# Substitutions in an antibody Fv designed against maintenance system killer protein

The target is maintenance system killer protein, or possibly one domain of it. Its site consists of several strands with adjoining loops and a helical segment, and mixes arginines and other polar residues with aromatic and aliphatic side chains. The binder is an antibody Fv. Nothing here has been made or assayed, and every structure and binding outcome is a prediction.

Target sequence: MQRTAYHINEVLKLLDKAKDDGATVNMKAWTQDGQTIDYTGWLVRGGSWRGGFHRLVNPANGEVRTVPDIFIFNFLGKPVYL

Starting design: VH: QVQLQESGPGLVKPSETLSLTCTVSGGSISNSLIIWGWIRQPPGKGLEWIGSIRSDGKTFYNPSLKSRVTISVDTSKNQFSLKMNSMTAADTAVYYCARMGLRSSLVPGGPEELVFDYWGQGTLVTVSS VL: QSALTQPPSVSGAPGQRVAISCTGSSANIADDIFVHWYQQLPRTAPKLLIYGTNPASSGVPDRFSGSQSGTSASLVITGLQPEDEADYFCQSDDDDLKAEVFGTGTKVTVL

Predicted structure:
């Protein structure tokens, strides 16, 4: 059976695993101003200790972004649902 | 435009409980991306984060104050509140409420960070017999 | 004990460069933990000035800039002006304390 989508809770577990493994992610998320960013190839530093956010780091240039979990809309090339 | 206003008594007796309320206008407290905080500043001294709350009721407390602090939210009144037990003279300070929001870069699609972007005017609380 | 340490005061004449340090630890200043700066004018609430290395708004004068490296951050004011006389606080997350932490504060005096 081919996967068609990811539930956000599954995405968050996979982000935590990627952090633990030092693996890069394949995901896209909105910005607050309505743009989209492709985070494919970025590393996960950690969820916020507050919850609801993850810090991502671009290993090519060191850029860091705080990404709201609810803004993640694509993971491993599939849509994300809540 | 979001505005925050602290309210509560300016004088508290030692050992009693401080109760402050922050009223939010020009925006909804129910936004799950926003975190509402209390920060204090003793006269002539620095800023100390007391704690914060998110609209779902999840709280975050300064570990040094946690045993005597309770923060709550009332979404129907667009307010959040601070209670601090066992007040002493050392707790005399200006108490600020503040909004922690995700701040976008001036460049579209640029970096976003969680910051205290709106503050109340502050209210002086004096602890004295 | 504050998790972020700043000099208590710095001073300069109009037009001079001043720098304010903010010294922390790997738990609160790191490549993925940014330092933010707040300006507190006399008898007013703090106001966001710099977040990370970005100005808070287009109204923040170009003479203000922020940077960080290792476990330290710096706010630099080039071309110091009389209206810059204020208290300045750094702030970051502390991943060990699970807390918001403010620096000890620096008073800037314009001579």
């Amino acid at each position: 059976m081919q996967r068609t989508a990811y539930h956000i809770n599954e995405v968050l577990k996979l982000l935590d695993k990627a952090k633990d493994d030092g693996a890069t992610v394949n995901m896209k998320a909105w910005t607050q101003d309505g743009q989209t960013i492709d985070y494919t190839g970025w590393l996960v530093r950690g969820g916020s200790w507050r919850g609801g956010f993850h810090r991502l780091v671009n290993p090519a240039n060191g850029e860091v972004r705080t990404v709201p979990d609810i803004f993640i809309f694509n993971f491993l090339g599939k849509p994300v649902y809540l | 435009q979001v505005q925050l206003q602290e309210s509560g008594p300016g004088l508290v007796k030692p050992s009693e409980t401080l109760s402050l309320t922050c009223t939010v206008s020009g925006g909804s407290i129910s936004n799950s991306l926003i975190i509402w905080g209390w920060i204090r500043q003793p006269p002539g001294k620095g800023l100390e984060w007391i704690g914060s709350i998110r609209s779902d009721g999840k709280t975050f407390y300064n570990p040094s104050l946690k045993s005597r602090v309770t923060i709550s939210v009332d979404t129907s009144k667009n307010q959040f509140s601070l209670k601090m037990n066992s007040m002493t003279a050392a707790d005399t300070a200006v108490y600020y409420c503040a909004r922690m929001g995700l701040r976008s870069s001036l460049v579209p699609g640029g970096p976003e960070e969680l910051v205290f972007d709106y503050w109340g005017q502050g209210t002086l609380v004096t602890v004295s017999s | 004990q504050s998790a972020l340490t700043q000099p208590p005061s710095v001073s300069g004449a109009p037009g001079q460069r001043v720098a304010i340090s903010c010294t922390g630890s790997s738990a609160n200043i790191a490549d993925d933990i940014f330092v933010h700066w707040y300006q507190q004018l006399p008898r007013t609430a703090p106001k966001l000035l710099i977040y990370g290395t970005n100005p808070a708004s287009s109204g923040v004068p170009d003479r203000f800039s922020g940077s960080q490296s290792g476990t330290s951050a710096s706010l630099v004011i080039t071309g110091l002006q009389p209206e810059d006389e204020a208290d300045y606080f750094c702030q970051s997350d502390d991943d060990d304390l699970k807390a918001e932490v403010f620096g000890t504060g620096t008073k800037v005096t314009v001579l």

Numbering runs sequentially along each chain and follows no antibody scheme. Binder residues are marked VH or VL, and unmarked residues belong to the target. Each round modifies the running best and is compared with it.

## Round 1. VH Arg54His

VH Arg54His, in CDR-H2, is favored by the calculation and is carried forward. Histidine keeps the hydrogen bonds that arginine makes to the backbone of Arg50 and Gly51, so the direct contacts do not explain the gain. The smaller side chain may let the interface settle differently: VH Ile35 now meets Phe53, VH Leu114 reaches Arg50, and the VH Leu102 backbone bonds to Gln32. VL Asp95 loses its salt bridge with Arg55.

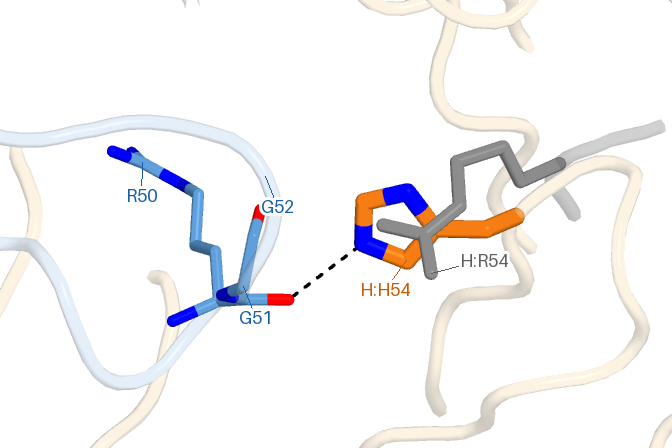
VH Arg54His beside Arg50, Gly51 and Gly52, with the old side chain gray, the new one orange and target residues blue. Dashes in these pictures mark polar contacts in a single prediction; only those that persist from model to model count as bonds in the text.

## Round 2. VH Leu33Tyr + VH Gly110Arg

VH Leu33Tyr + VH Gly110Arg is predicted to weaken binding greatly. In CDR-H1, tyrosine retains leucine's contacts with the hydrophobic patch of Pro68, Ile70 and Phe71 and adds Gln32. In CDR-H3, arginine preserves glycine's backbone hydrogen bond to Arg65. Farther away, VL Asp95 separates from Gly46 and Gly47. The local contacts offer no clear cause, and neither substitution can be singled out.

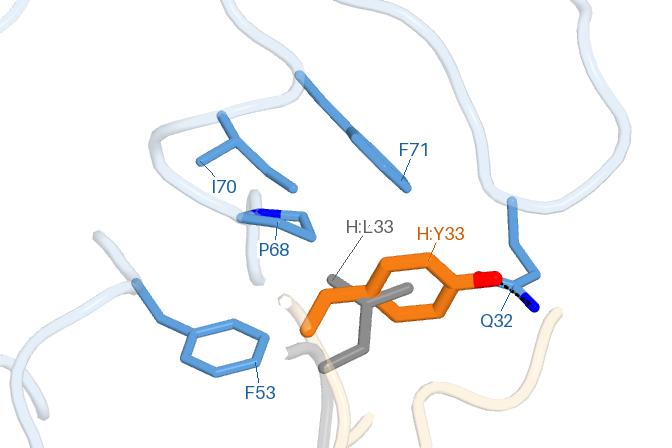
VH Leu33Tyr with Gln32, Pro68, Ile70 and Phe71.

## Round 3. VH Leu33Ile + VL Asp95Thr

With VH Leu33Ile + VL Asp95Thr, the Fv is much less likely to bind, by the model. Isoleucine covers the same hydrophobic patch and also reaches Phe53. In CDR-L3, aspartate lies against Gly46 and bonds to the Gly47 backbone, whereas threonine only grazes Trp49. Losing that attachment may contribute, although the two substitutions are not tested separately.

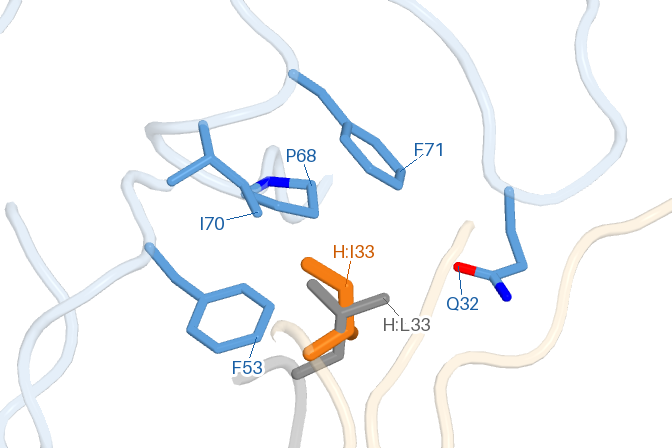
VH Leu33Ile with Phe53, Pro68, Ile70 and Phe71.

## Round 4. VH Leu102Thr

The calculation strongly disfavors VH Leu102Thr, in CDR-H3. Leucine rests against Gln32, Thr66 and Pro68 while its backbone bonds to Gln32. The variant cannot be placed reliably on the target, so its contacts are unknown. Threonine is plausibly too short and polar to cover this surface.

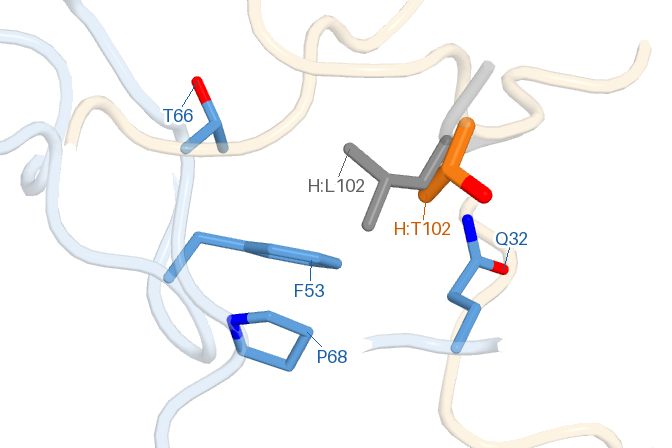
VH Leu102Thr laid onto the earlier design's pose, near Gln32, Thr66 and Pro68.

## Round 5. VH Phe60Tyr

VH Phe60Tyr leaves predicted binding about unchanged and is not retained. Either ring at this CDR-H2 position lies against Trp49 and Arg50, which suggests that the hydroxyl adds little. Nearby gains and losses may cancel: VH Lys58 picks up contact with Trp49 of the target, while the framework residue VH Trp49 loses it.

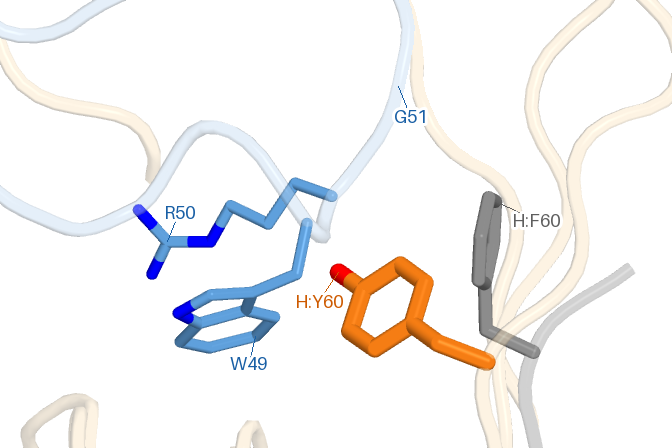
VH Phe60Tyr beside Trp49, Arg50 and Gly51.

## Round 6. VH Leu102Gln

VH Leu102Gln makes binding far less likely, by the model, and yields no dependable complex. Glutamine is long enough to span leucine's place against Gln32, Thr66 and Pro68, but it ends in a polar amide. Length alone therefore seems insufficient here.

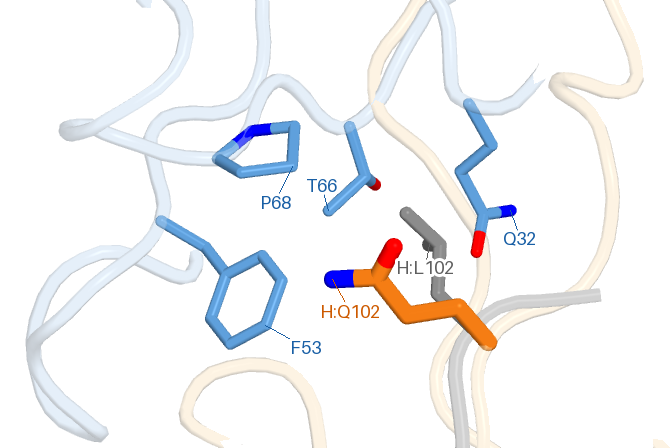
VH Leu102Gln overlaid on the earlier design's pose, near Gln32, Thr66 and Pro68.

## Round 7. VH Leu102Phe + VH Pro111Arg + VL Asp95Phe + VL Glu100Arg

VH Leu102Phe + VH Pro111Arg + VL Asp95Phe + VL Glu100Arg is heavily disfavored by the calculation, with no trustworthy pose. In the running best, VL Glu100 of CDR-L3 contacts Trp49 and forms a salt bridge with Arg50, while VH Pro111 brushes Val64 and Arg65. Placing arginines at both positions could repel the target's own arginines, but the effect cannot be divided among four substitutions.

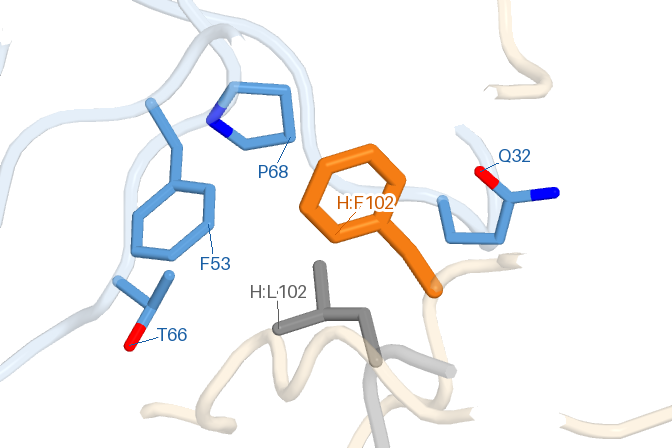
VH Leu102Phe with Gln32, Phe53, Thr66 and Pro68.

## Round 8. VH Glu112Leu

VH Glu112Leu, in CDR-H3, is predicted to weaken binding sharply. Glutamate forms a salt bridge with Arg65 and a backbone-to-backbone hydrogen bond with Thr66. Leucine loses both, although it touches Arg65, Thr66 and Pro68 and keeps another hydrogen bond to Thr66. Added nonpolar contact apparently cannot replace the polar interactions at this part of the site.

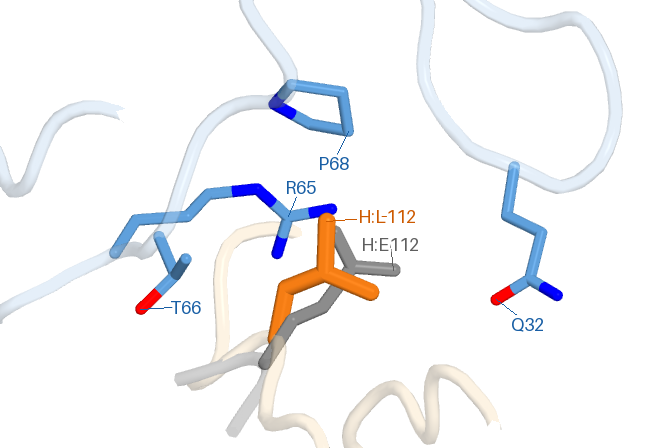
VH Glu112Leu among Gln32, Arg65, Thr66 and Pro68.

## Round 9. VH Leu102Phe

On its own, VH Leu102Phe is about neutral in the calculation, so leucine stays. The ring keeps contact with Thr66 and Pro68 and trades the Gln32 interactions for Phe53. A sizeable hydrophobic side chain thus appears to be what this position needs. The loss in round 7 probably depends on the other substitutions or on their combination.

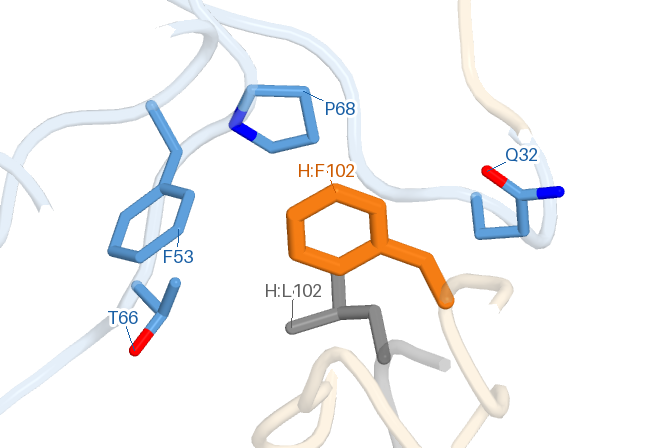
VH Leu102Phe beside Gln32, Phe53, Thr66 and Pro68.

## Round 10. VH Leu102Glu

A large weakening of binding is predicted for VH Leu102Glu, and the model finds no convincing pose. A carboxylate in leucine's place against Pro68 would probably have to shed water with little compensation, consistent with the other polar replacements.

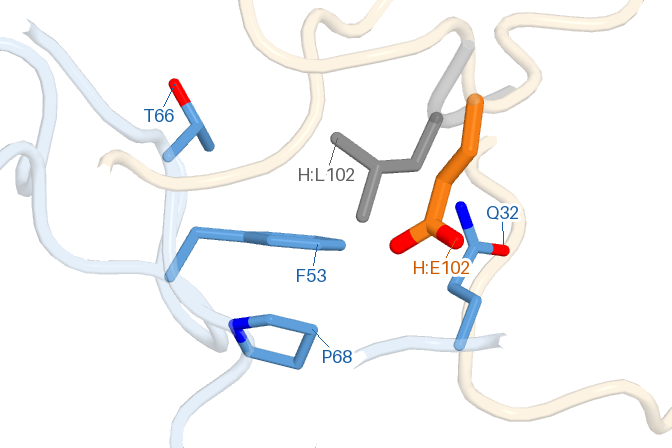
VH Leu102Glu laid onto the earlier design's pose, near Phe53, Thr66 and Pro68.

## Round 11. VH Met100Leu + VL Thr53Asn

The design with VH Met100Leu + VL Thr53Asn is more likely to bind, by the model, and becomes the running best. Leucine in CDR-H3 lies against Arg50 as methionine does, and neither residue at VL 53, in CDR-L2, makes a lasting target contact.

The benefit may come from a shift in CDR-H3. VH Gly109 and VH Glu112 gain hydrogen bonds to Asp33, and VH Pro111 takes over from VH Glu112 against Arg65. Which substitution is responsible is unresolved.

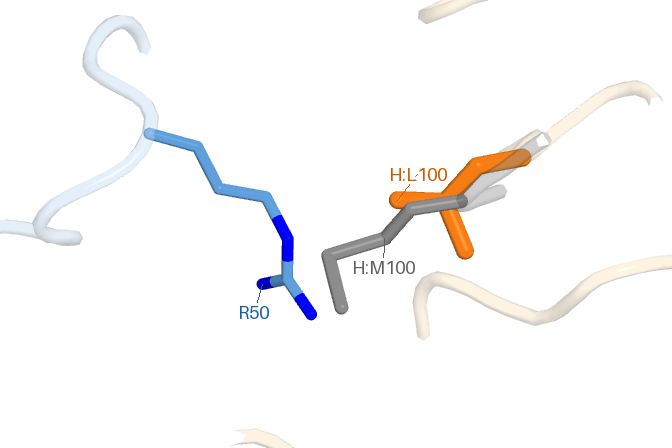
VH Met100Leu beside Arg50.

## Round 12. VL Lys98Asp

VL Lys98Asp, in CDR-L3, is strongly disfavored by the calculation. Both side chains touch Trp49, so the local contact does not account for the result. The charge reversal is accompanied by changes in CDR-H3, where VH Gly109 loses its backbone bonds to Asp33 and Arg65 and VH Pro108 leaves Gln35, although VH Glu112 regains its salt bridge with Arg65.

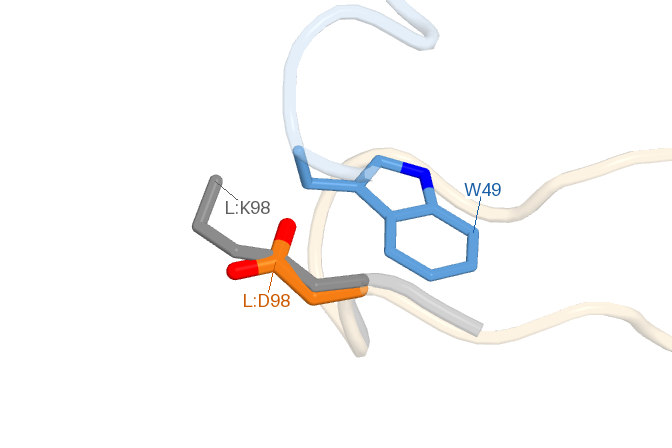
VL Lys98Asp beside Trp49, with the old binder laid onto the new pose.

## Round 13. VH Glu112Pro + VL Asp94Asn

VH Glu112Pro + VL Asp94Asn leaves the Fv far less likely to bind, by the model, and its placement is uncertain. VH Glu112 now rests on Thr31 and Gln32 and bonds to the backbone of Gln32 and Asp33. Proline's side chain cannot make such bonds and may distort the loop. VL Asp94 only skims Trp49, but its loss of charge could also matter.

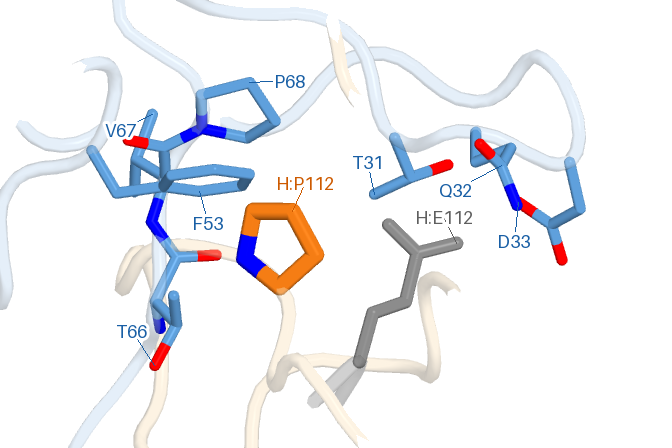
VH Glu112Pro overlaid on the earlier design's pose, near Thr31, Gln32 and Asp33.

## Round 14. VH His54Arg + VH Arg103Leu + VL Phe34Leu + VL Lys98Asp

VH His54Arg + VH Arg103Leu + VL Phe34Leu + VL Lys98Asp is predicted to strengthen binding, and all four are carried forward. Direct contacts change little. VH Arg54 keeps the bond to the Arg50 backbone, VL Leu34 in CDR-L1 stays on Val64, and VL Asp98 stays on Trp49. VH Leu103 just reaches Gln32, replacing an arginine with no stable partner. Elsewhere, VL Asp32 gains a salt bridge with Arg55 and VH Leu33 meets Phe53.

Less positive charge may suit this arginine-rich site, but no single substitution can be credited. The set reverses round 1 and includes the substitution disfavored in round 12, so those effects appear to depend on the surrounding sequence.

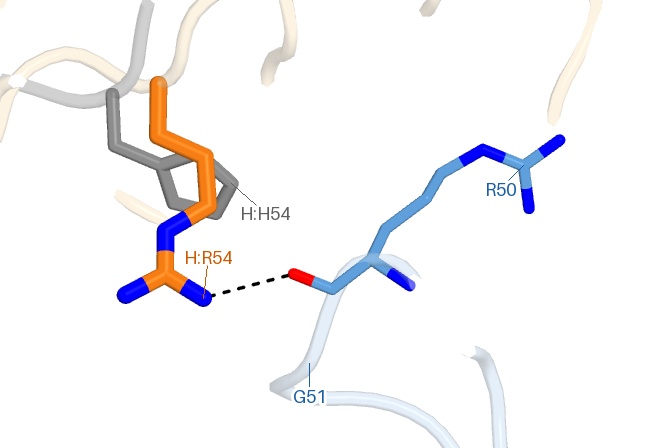
VH His54Arg beside Arg50 and Gly51.

## Round 15. VL Asp98Ile

The calculation is essentially indifferent to VL Asp98Ile, and aspartate remains. Isoleucine touches Trp49 just as aspartate and lysine do. In this background, the position does not seem to require a negative charge.

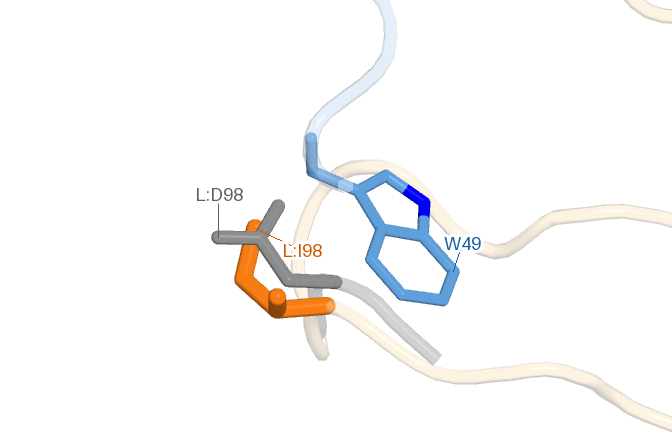
VL Asp98Ile beside Trp49.

## Round 16. VH Ser32Tyr + VH Leu102Asp + VL Asp93Asn + VL Ala99Tyr

Much weaker binding is predicted for VH Ser32Tyr + VH Leu102Asp + VL Asp93Asn + VL Ala99Tyr, which gives no reliable complex. The tyrosines replace small residues at the fringes of Ile70 and Trp49. The other substitutions put a charge at hydrophobic VH 102 and neutralize VL Asp93, a CDR-L3 salt-bridge partner of Arg50. These two are plausible causes, though neither is isolated.

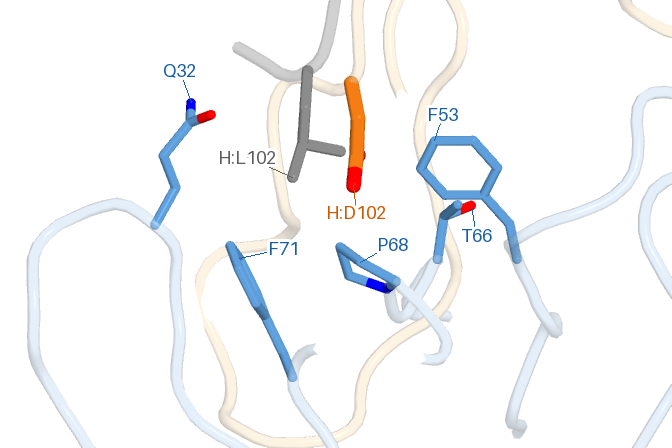
VH Leu102Asp laid onto the earlier design's pose, near Gln32, Phe53 and Pro68.

## Round 17. VH Leu33Phe + VH Leu100Met + VH Glu113Leu + VL Asp93Ile

The calculation disfavors VH Leu33Phe + VH Leu100Met + VH Glu113Leu + VL Asp93Ile by a wide margin. Phenylalanine holds the hydrophobic patch but loses Phe53, and methionine stays against Arg50. VH Leu113 gives up glutamate's hydrogen bonds to Thr66, while VL Ile93 exchanges the Arg50 salt bridge for contact with Trp49. The lost polar interactions are a likely cost, but individual contributions are unknown.

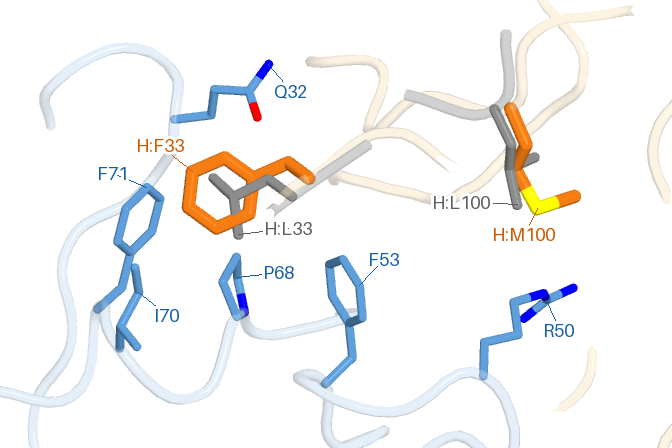
VH Leu33Phe + VH Leu100Met with Arg50, Phe53, Pro68, Ile70 and Phe71.

## The resulting design and what the target prefers

The overall best is the design from round 14, which the calculation strongly favors over the start and places on the target with confidence. It carries VH Met100Leu + VH Arg103Leu + VL Phe34Leu + VL Thr53Asn + VL Lys98Asp, with VH 54 back at its original arginine.

Final design: VH: QVQLQESGPGLVKPSETLSLTCTVSGGSISNSLIIWGWIRQPPGKGLEWIGSIRSDGKTFYNPSLKSRVTISVDTSKNQFSLKMNSMTAADTAVYYCARLGLLSSLVPGGPEELVFDYWGQGTLVTVSS VL: QSALTQPPSVSGAPGQRVAISCTGSSANIADDILVHWYQQLPRTAPKLLIYGNNPASSGVPDRFSGSQSGTSASLVITGLQPEDEADYFCQSDDDDLDAEVFGTGTKVTVL

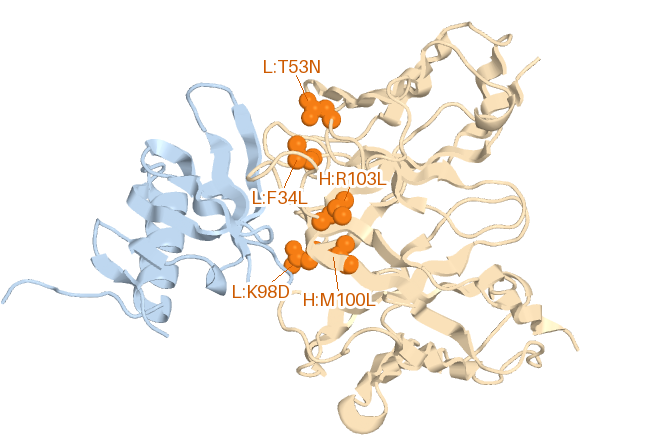
The whole final complex, with the target pale blue, the binder pale orange and side chains that differ from the start as orange spheres.

The predictions favor hydrophobic cover around Pro68. The clearest case is VH 102, where leucine or phenylalanine serves and threonine, glutamine and glutamate do not. VH Leu33 covers Phe53, Pro68, Ile70 and Phe71, and leucine is the safest choice there, although its replacements are tried only in combination. At VH 60, either phenylalanine or tyrosine suits Trp49 and Arg50.

Around these contacts, the predictions favor acidic side chains: VL Asp93 and VL Glu100 facing Arg50, and VL Asp32 and VL Asp95 facing Arg55. CDR-H3 adds hydrogen bonds from VH Glu112 to Gln32 and Asp33, from VH Glu113 to Thr66, and from the backbone of VH Gly109 and VH Gly110 to Arg65. Among these acidic residues, only VH Glu112 is supported by a single substitution.

The changes to avoid, by the model, are polar residues at VH 102, nonpolar ones at VH 112, and probably any that remove or reverse the negative charges facing Arg50.